The starting design is a nanobody of 126 residues, directed at a carrier domain-containing protein from Actinomycetes.

Target sequence: MTTPDPELVAVLRRHLPELAEDTPIAEDTPLAELGLDSMRAVDLLFDIEDTFGVVLPDEALRADTFTSPAGLRAALDRARSGVSG

Starting design: QVQLVESGGGLVQAGDSLRLSCAASGRTRLIYVVAWFRQAPGKEREFVAAIGWSDETTYYADSVRGRFTISKDNAKNTVNLRMNSLKSEDTAIYYCAAIAIYVTDRIYDEGAYDYWGQGTQVTVSS

Here is the predicted structure of the unmutated complex.
């Protein structure tokens, strides 16, 4: 089981307040199972952009980006590298 | 922050057609799905139709399939509902609603919708 970036996990936990601190978040964990919903995902998006100094492109908002930490990591990596259109 | 404004409601006769429009503004890049719901007097609000913001995939309630058509005008950021062969049971307040950012696939469930318009009245007389 792959563990996600600790900085990303910290951001995720800020938006999942019902999640116990010792509950692990794996890269492929469905975020909806941890309590993420559409409204929290909007706040999470802005926190990620603020925290990592990026703007996620529109295509990232139409994929399964918010389904799991892996999706968010992939979107972040593309935004940081500037390879997205 | 997405704002939705409905227009096009009114009083028509059974068998007539009517076109509703839902204008979206604000951070429209956040929109995943736009839908129409309706609420008749004394009834619960029910799903009518939906369209995917980017892929324009359409979804319809059985009660309106074949009579209503949902479409999107990308130039105006509007979603239109063309209602043909209207019946008295189509009388309702019609609401435009949107799901922001895809997290769940509950497009038929009003509880999944984040943004709502104020509604527009459609009245179909016999």
């Amino acid at each position: 089981m792959t563990t996600p970036d600790p900085e990303l996990v910290a951001v995720l936990r800020r938006h999942l307040p019902e999640l116990a601190e010792d509950t692990p978040i794996a890269e492929d964990t469905p975020l909806a199972e941890l309590g993420l919903d559409s409204m929290r995902a909007v706040d999470l998006l802005f926190d990620i952009e603020d925290t990592f100094g990026v703007v996620l492109p529109d295509e990232a908002l139409r994929a399964d980006t918010f389904t799991s930490p892996a999706g968010l990591r992939a979107a972040l990596d593309r935004a940081r590298s500037g390879v997205s259109g | 922050q997405v704002q939705l404004v409905e227009s096009g409601g009114g009083l028509v006769q059974a068998g007539d057609s009517l076109r509703l429009s839902c204008a979206a503004s604000g951070r429209t890049r956040l929109i995943y799905v736009v839908a129409w719901f309706r609420q008749a007097p004394g009834k619960e609000r029910e799903f009518v139709a939906a369209i995917g913001w980017s892929d324009e995939t359409t979804y319809y309630a059985d009660s309106v399939r074949g009579r209503f058509t949902i479409s999107k005008d990308n130039a105006k950021n509007t979603v239109n509902l063309r209602m043909n062969s209207l019946k008295s049971e189509d009388t309702a307040i019609y609401y435009c609603a949107a799901i922001a950012i895809y997290v769940t696939d509950r497009i038929y469930d009003e509880g999944a919708y984040d943004y709502w318009g104020q509604g527009t009245q459609v009245t179909v007389s016999s």

All structures here are modelled, so every effect on binding is a prediction, not a measurement.

In the binder's CDR3 loop, Ile101 rests on a hydrophobic patch formed by target Ala41, Val42, Leu45 and Phe66, with binder Val103 packed nearby. Target Ser38 hydrogen-bonds to binder Asp114 and to the backbone of Ala100 and Ile101. From CDR1, Arg29 forms salt bridges with target Glu49 and Asp58, while Arg27 and Leu30 lie against target Phe46. CDR2 reaches target Arg62 through Ser54.

## Mutant 1

In CDR3, the substitution is alanine 100 to tyrosine, where the backbone hydrogen-bonds to target Ser38. Predicted binding is weaker. The mutant has no reliable pose, but the ring may be too bulky for a site so close to the target.

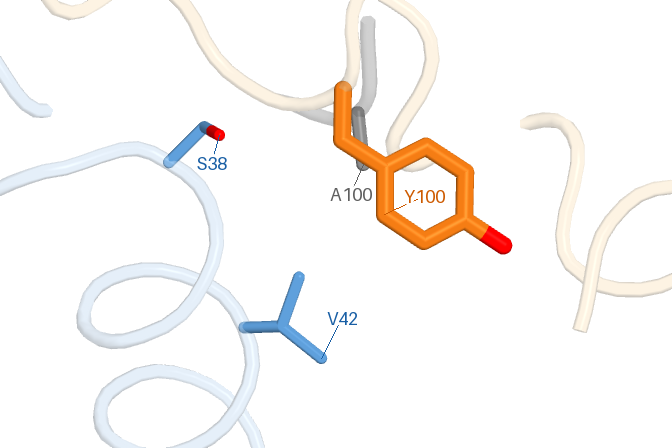
Alanine 100 to tyrosine beside target Ser38 and Val42, with the old side chain gray, the new one orange and target residues blue. Only one of the repeated predictions is pictured each time, with dashes for its possible hydrogen bonds; some don't hold up in repeat predictions, and the text doesn't count them.

## Mutant 2

This mutant combines arginine 29 to aspartate, leucine 30 to isoleucine, isoleucine 99 to valine and isoleucine 101 to valine. The old residues respectively form the salt bridges, meet target Phe46, graze target Ser38 and cover the hydrophobic patch. It ranks worse, and its placement is uncertain. Aspartate could repel the target's acidic pair, although no single substitution can be blamed.

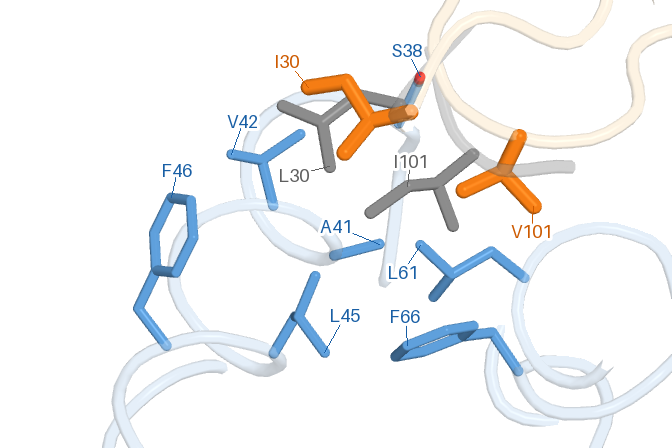
Isoleucine 101 to valine and leucine 30 to isoleucine, overlaid on the earlier pose near target Val42, Leu45 and Phe46.

## Mutant 3

Valine 103 to methionine replaces a side chain nestled against target Ala32, Leu36 and Asp37. The mutant is predicted to bind worse. Its contacts cannot be assigned, but this spot may suit a short, branched residue better than a long, flexible one.

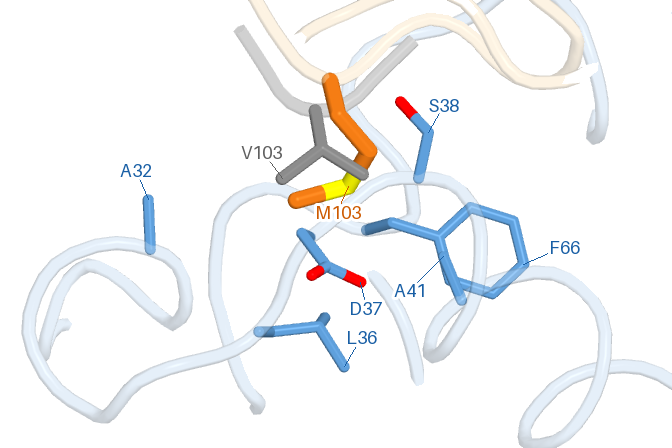
Valine 103 to methionine among target Ala32, Leu36 and Asp37.

## Mutant 4

Arginine 29 to glutamate, isoleucine 99 to glutamine and isoleucine 101 to phenylalanine alter the salt-bridging residue, a light contact with target Ser38 and the residue on the hydrophobic patch. The combination ranks worse, with no dependable pose. Charge reversal and crowding by the ring are both plausible causes.

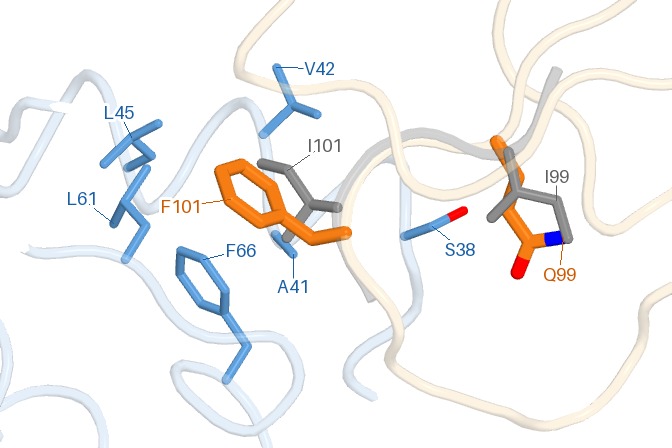
Isoleucine 101 to phenylalanine and isoleucine 99 to glutamine near target Ser38, Val42 and Phe66.

## Mutant 5

Arginine 29 to aspartate and isoleucine 101 to valine recur at the salt bridges and hydrophobic patch, now with serine 54 to leucine beside target Arg62. Predicted binding is weaker, and the new contacts are unresolved. Losing the positive charge or shortening the isoleucine could each be costly.

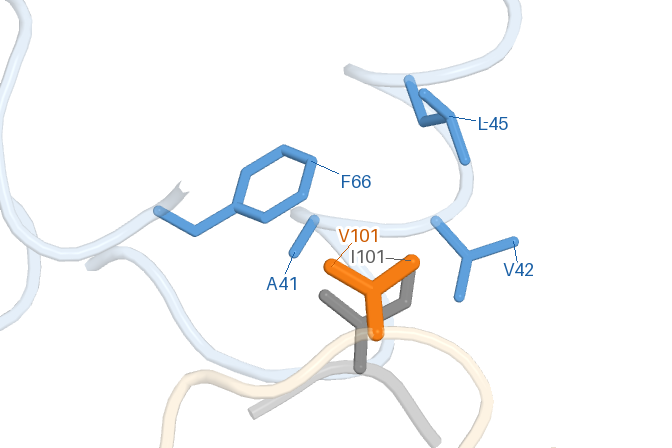
Isoleucine 101 to valine with target Ala41, Val42, Leu45 and Phe66.

## Mutant 6

Serine 54 to leucine now appears alone, at the contact with target Arg62. It ranks about the same and is not kept. Although the pose is uncertain, the result suggests that the previous loss comes from binder position 29, 101 or both.

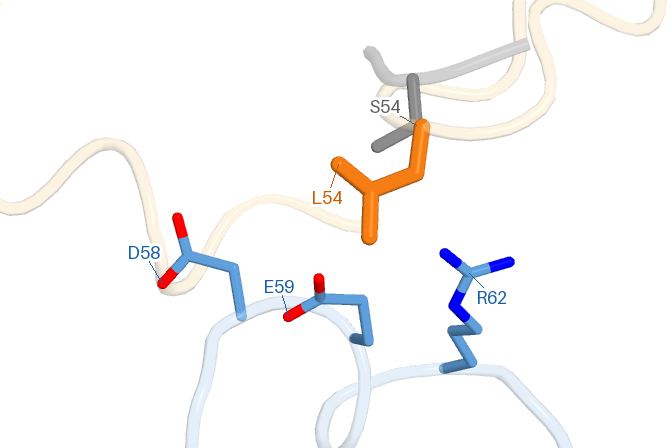
Serine 54 to leucine near target Asp58, Glu59 and Arg62.

## Mutant 7

Aspartate 109 to arginine reverses the charge of a CDR3 residue that has no lasting contact with the target. The mutant ranks worse and cannot be placed reliably. The contacts do not explain this loss.

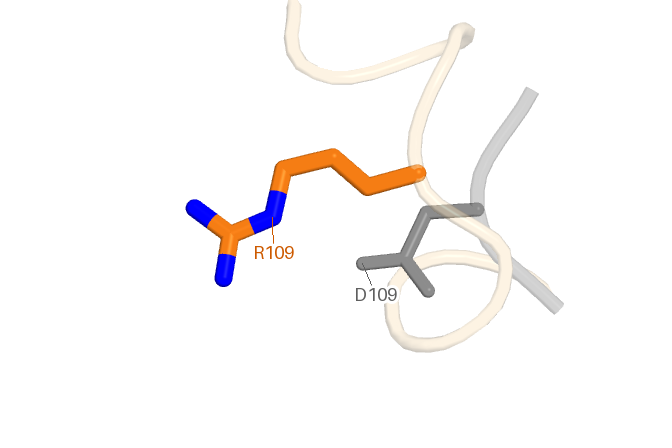
Aspartate 109 to arginine, with no target residue close enough to draw.

## Mutant 8

Serine 54 to aspartate accompanies alanine 100 to asparagine and aspartate 114 to asparagine. The serine touches target Arg62, the other two hydrogen-bond to target Ser38, and Asp114 also meets target Met39. This mutant is predicted to bind worse. Without a trustworthy pose, a disturbed fit around Ser38 is only a possibility.

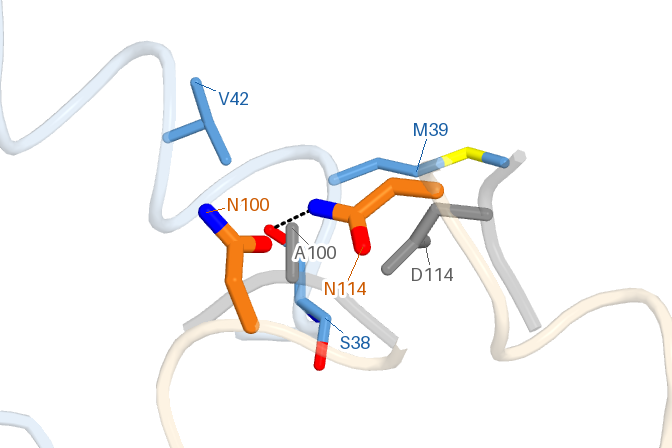
Alanine 100 to asparagine and aspartate 114 to asparagine around target Ser38, Met39 and Val42.

## Mutant 9

The substitutions are arginine 29 to lysine, leucine 30 to aspartate, serine 54 to lysine and isoleucine 101 to aspartate. The old residues meet the target's acidic pair, Phe46, Arg62 and hydrophobic patch, respectively. Predicted binding is weaker, and no clear pose emerges. Carboxylates are costly to bury against nonpolar surfaces, which may contribute.

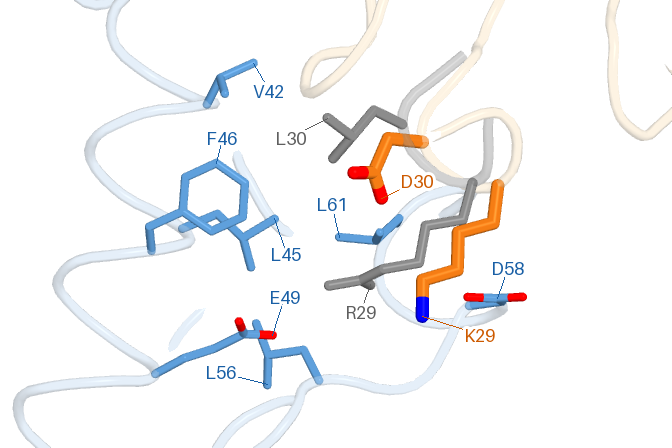
Arginine 29 to lysine and leucine 30 to aspartate, overlaid on the earlier pose near target Phe46, Glu49 and Asp58.

## Mutant 10

CDR3 takes alanine 100 to proline, threonine 104 to isoleucine and isoleucine 107 to glycine. Only the alanine has a steady contact, its backbone hydrogen bond to target Ser38. The mutant ranks worse, so the starting sequence remains the working design. The pose is uncertain, though together these changes might reshape the loop.

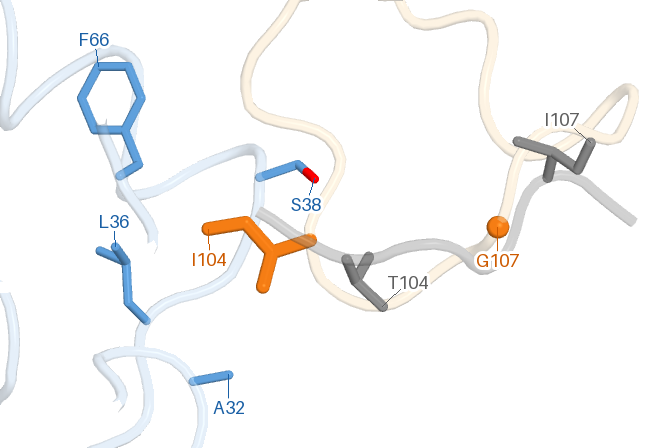
Threonine 104 to isoleucine and isoleucine 107 to glycine near target Ala32, Leu36, Ser38 and Phe66.

## Mutant 11

Alanine 112 to glycine trims a CDR3 residue with no consistent target contact. The mutant ranks better and becomes the working design. Gly112 brushes target Ser38, and binder Thr104 now meets target Ala32. However, binder Arg29 loses its salt bridge to target Glu49, and Ala100 and Ile101 lose their backbone bonds to Ser38. Glycine's flexibility may let the loop settle differently, but the contacts alone do not account for the gain.

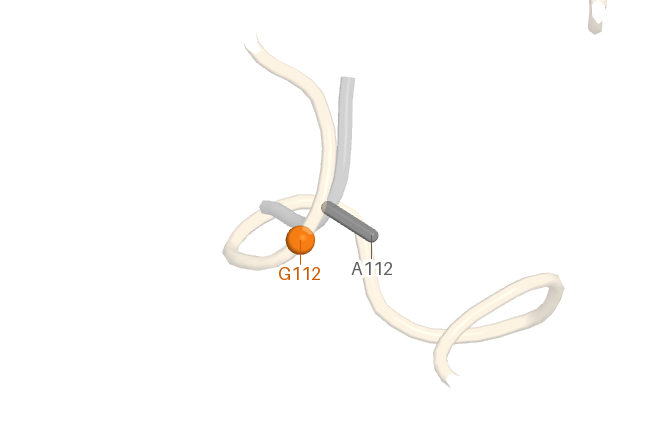
Alanine 112 to glycine, with no target residue within drawing range.

## Mutant 12

Glycine 52 to arginine comes with alanine 100 to proline and threonine 104 to valine. The glycine has no steady contact, the alanine lightly touches target Ser38 and Val42, and the threonine meets target Ala32. Predicted binding is stronger, and all three substitutions enter the working design. Pro100 sits more fully against Ser38 and Val42, Val104 keeps the Ala32 contact, and Arg52 finds no regular partner. Binder Tyr102 also reaches target Asp64. Proline's compact, rigid ring may help, though this mutant does not isolate it.

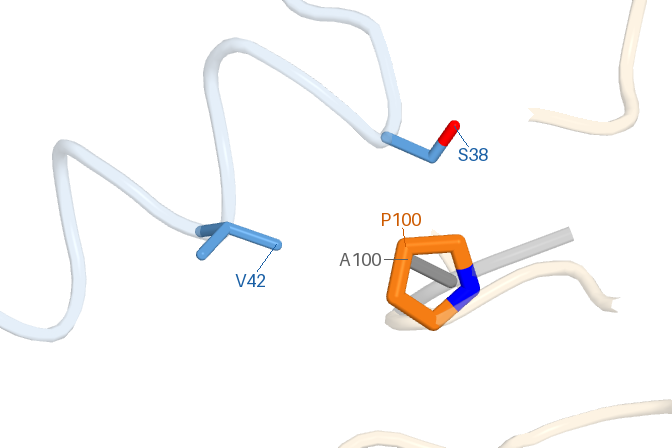
Alanine 100 to proline beside target Ser38 and Val42.

## Mutant 13

Tyrosine 32 to histidine and serine 54 to glutamate change binder residues that respectively graze and rest on target Arg62, while isoleucine 101 to arginine changes the one on the hydrophobic patch. The mutant ranks far worse and has no reliable pose. A charge on that nonpolar surface is a likely contributor.

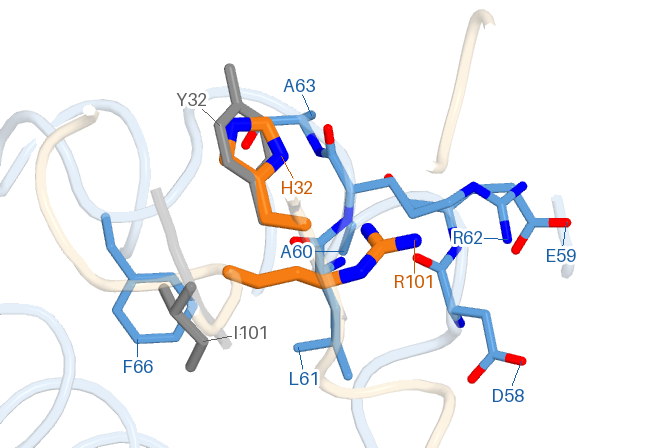
Isoleucine 101 to arginine and tyrosine 32 to histidine, overlaid on the earlier pose near target Leu61, Arg62 and Phe66.

## Mutant 14

Proline 100 to alanine restores the original residue where the ring lies against target Ser38 and Val42. The reversion is predicted to bind worse. Alanine only skims both residues, which supports a contribution from proline through closer packing or a stiffer loop.

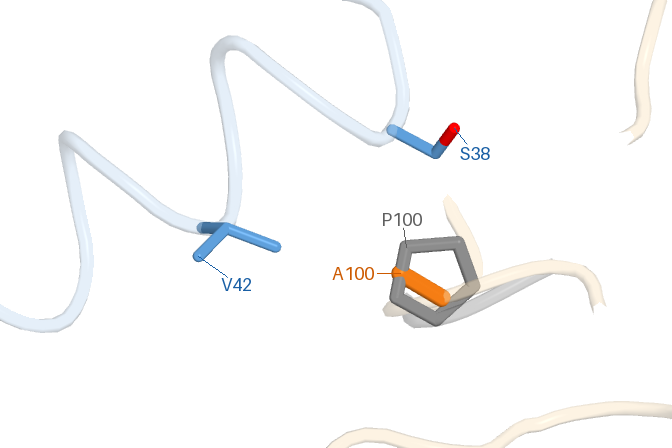
Proline 100 to alanine beside target Ser38 and Val42.

## Mutant 15

Leucine 30 to isoleucine moves the branch of a CDR1 side chain that now only lightly touches target Val42, Leu45, Phe46 and Leu61. It ranks worse. Ile30 settles against Val42 and binder Ile101 regains its backbone bond to target Ser38, but binder Asp114 loses its hydrogen bond to that serine. This loss may outweigh the gains.

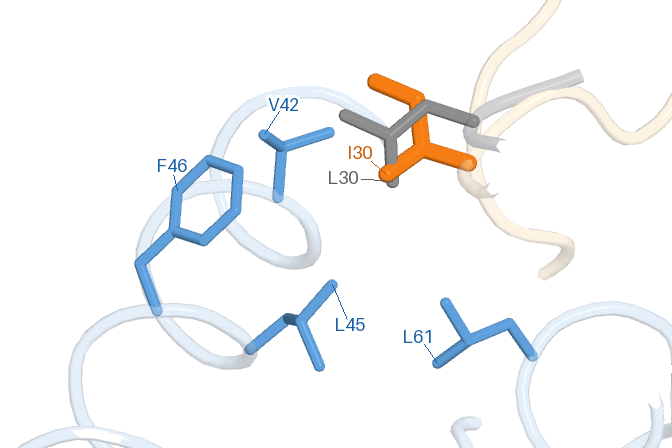
Leucine 30 to isoleucine among target Val42, Leu45, Phe46 and Leu61.

## Mutant 16

Isoleucine 101 to tyrosine is the sole substitution, at the contact with target Ala41, Val42, Leu45 and Phe66. Predicted binding is far weaker, and the mutant cannot be positioned with confidence. The patch probably accommodates a branched aliphatic side chain much better than a large ring with a polar tip.

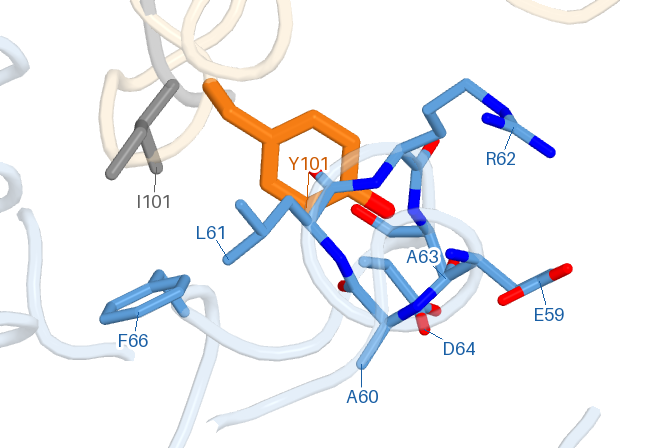
Isoleucine 101 to tyrosine, overlaid on the earlier pose near target Leu61, Arg62 and Phe66.

## Mutant 17

This mutant carries tyrosine 32 to phenylalanine, valine 33 to alanine, glutamate 56 to aspartate and valine 104 to threonine. Binder Tyr32 grazes target Arg62, Val104 meets target Ala32, and the other two lack steady contacts. It is predicted to bind better, and all four substitutions join the working design. Phe32 lies more fully against Arg62, the restored Thr104 keeps its contact, and positions 33 and 56 still have none. Closer packing of the ring on the arginine could explain the gain, but its share cannot be separated.

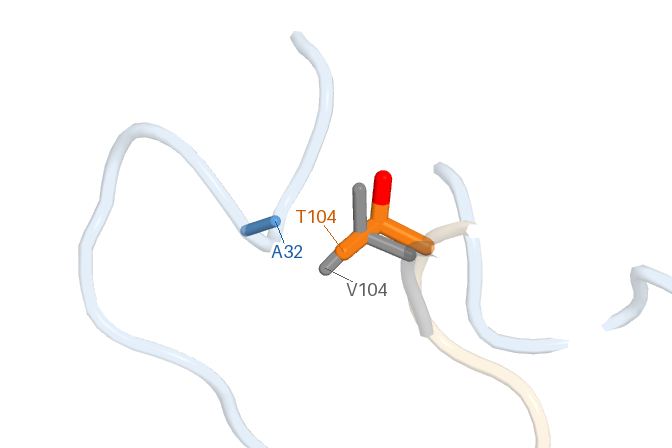
Valine 104 to threonine beside target Ala32.

## Mutant 18

Isoleucine 31 to proline, serine 54 to histidine, isoleucine 101 to aspartate and glycine 112 to tyrosine come together. The Ile31 backbone hydrogen-bonds to target Arg62, which Ser54 now only brushes. Ile101 covers the hydrophobic patch, and Gly112 skims target Ser38. The mutant ranks far worse, with its contacts unresolved. A buried charge, a distorted CDR1 backbone and bulk at position 112 could all contribute.

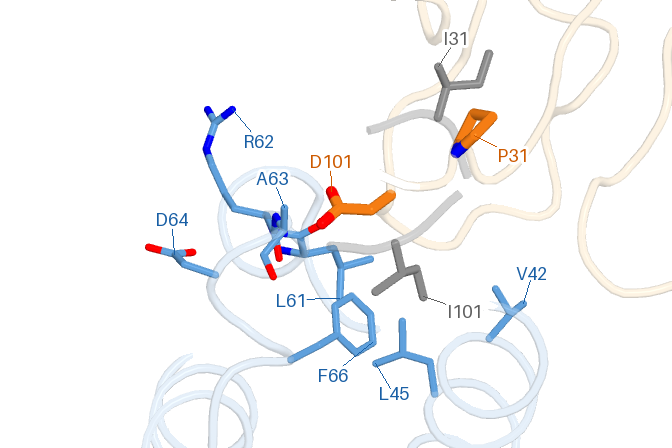
Isoleucine 101 to aspartate and isoleucine 31 to proline near target Val42, Leu45, Arg62 and Phe66.

## Mutant 19

Proline 100 to leucine replaces the ring resting on target Ser38 and Val42. Predicted binding is far weaker. Leu100 still meets Val42 and gains a backbone hydrogen bond to Ser38, and binder Leu30 also packs against Val42. However, binder Thr28 and Ile31 lose their backbone bonds to target Arg62, and Arg29 leaves target Leu61. The larger side chain may shift the binder enough to loosen CDR1.

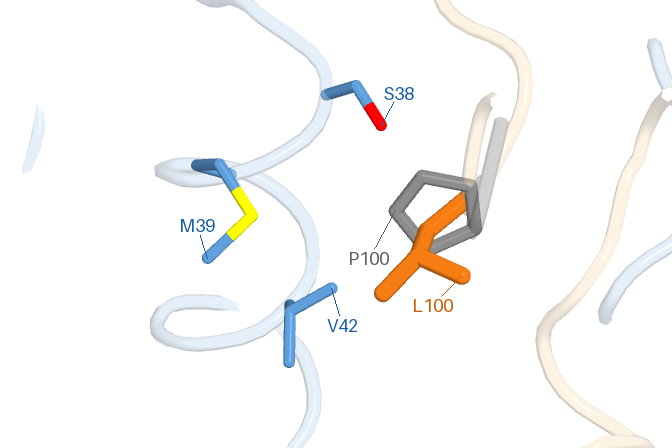
Proline 100 to leucine beside target Ser38, Met39 and Val42.

## The final design and what the target favors

The best design is mutant 17, which ranks far better than the start and has a moderately confident predicted interface. It differs from the start by Phe32, Ala33, Arg52, Asp56, Pro100 and Gly112.

Final design: QVQLVESGGGLVQAGDSLRLSCAASGRTRLIFAVAWFRQAPGKEREFVAAIRWSDDTTYYADSVRGRFTISKDNAKNTVNLRMNSLKSEDTAIYYCAAIPIYVTDRIYDEGGYDYWGQGTQVTVSS

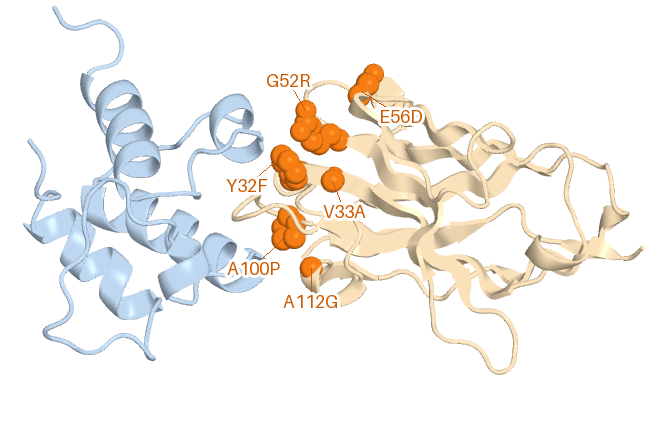
The whole final complex, with the target pale blue, the binder pale orange and side chains that differ from the start as orange spheres.

The predictions favor compact, nonpolar side chains at the centre of CDR3: isoleucine at 101 on target Ala41, Val42, Leu45 and Phe66, valine at 103 on target Ala32, Leu36 and Asp37, and proline at 100 on target Ser38 and Val42. Around them, binder Tyr102 meets target Asp64 and Thr67, Tyr115 meets target Met39, and Asp114 hydrogen-bonds to Ser38. Glycine is preferred to alanine at 112.

In CDR1, they favor leucine over isoleucine at 30 and appear to favor Arg29, which pairs with target Asp58 and bonds to the backbone of target Leu56, although it is never changed alone. Target Arg62 is held by the backbone of binder Thr28 and Ile31 and by the aromatic residues Phe32 and, from CDR2, Trp53.

The predictions disfavor large side chains at binder position 100, tyrosine at 101, methionine at 103 and arginine at 109. Combined mutants also argue against charge at 101 and acids at 29. An added backbone hydrogen bond to target Ser38 does not by itself signal improvement, since the predictions favor designs that keep CDR3 closely packed while CDR1 stays engaged.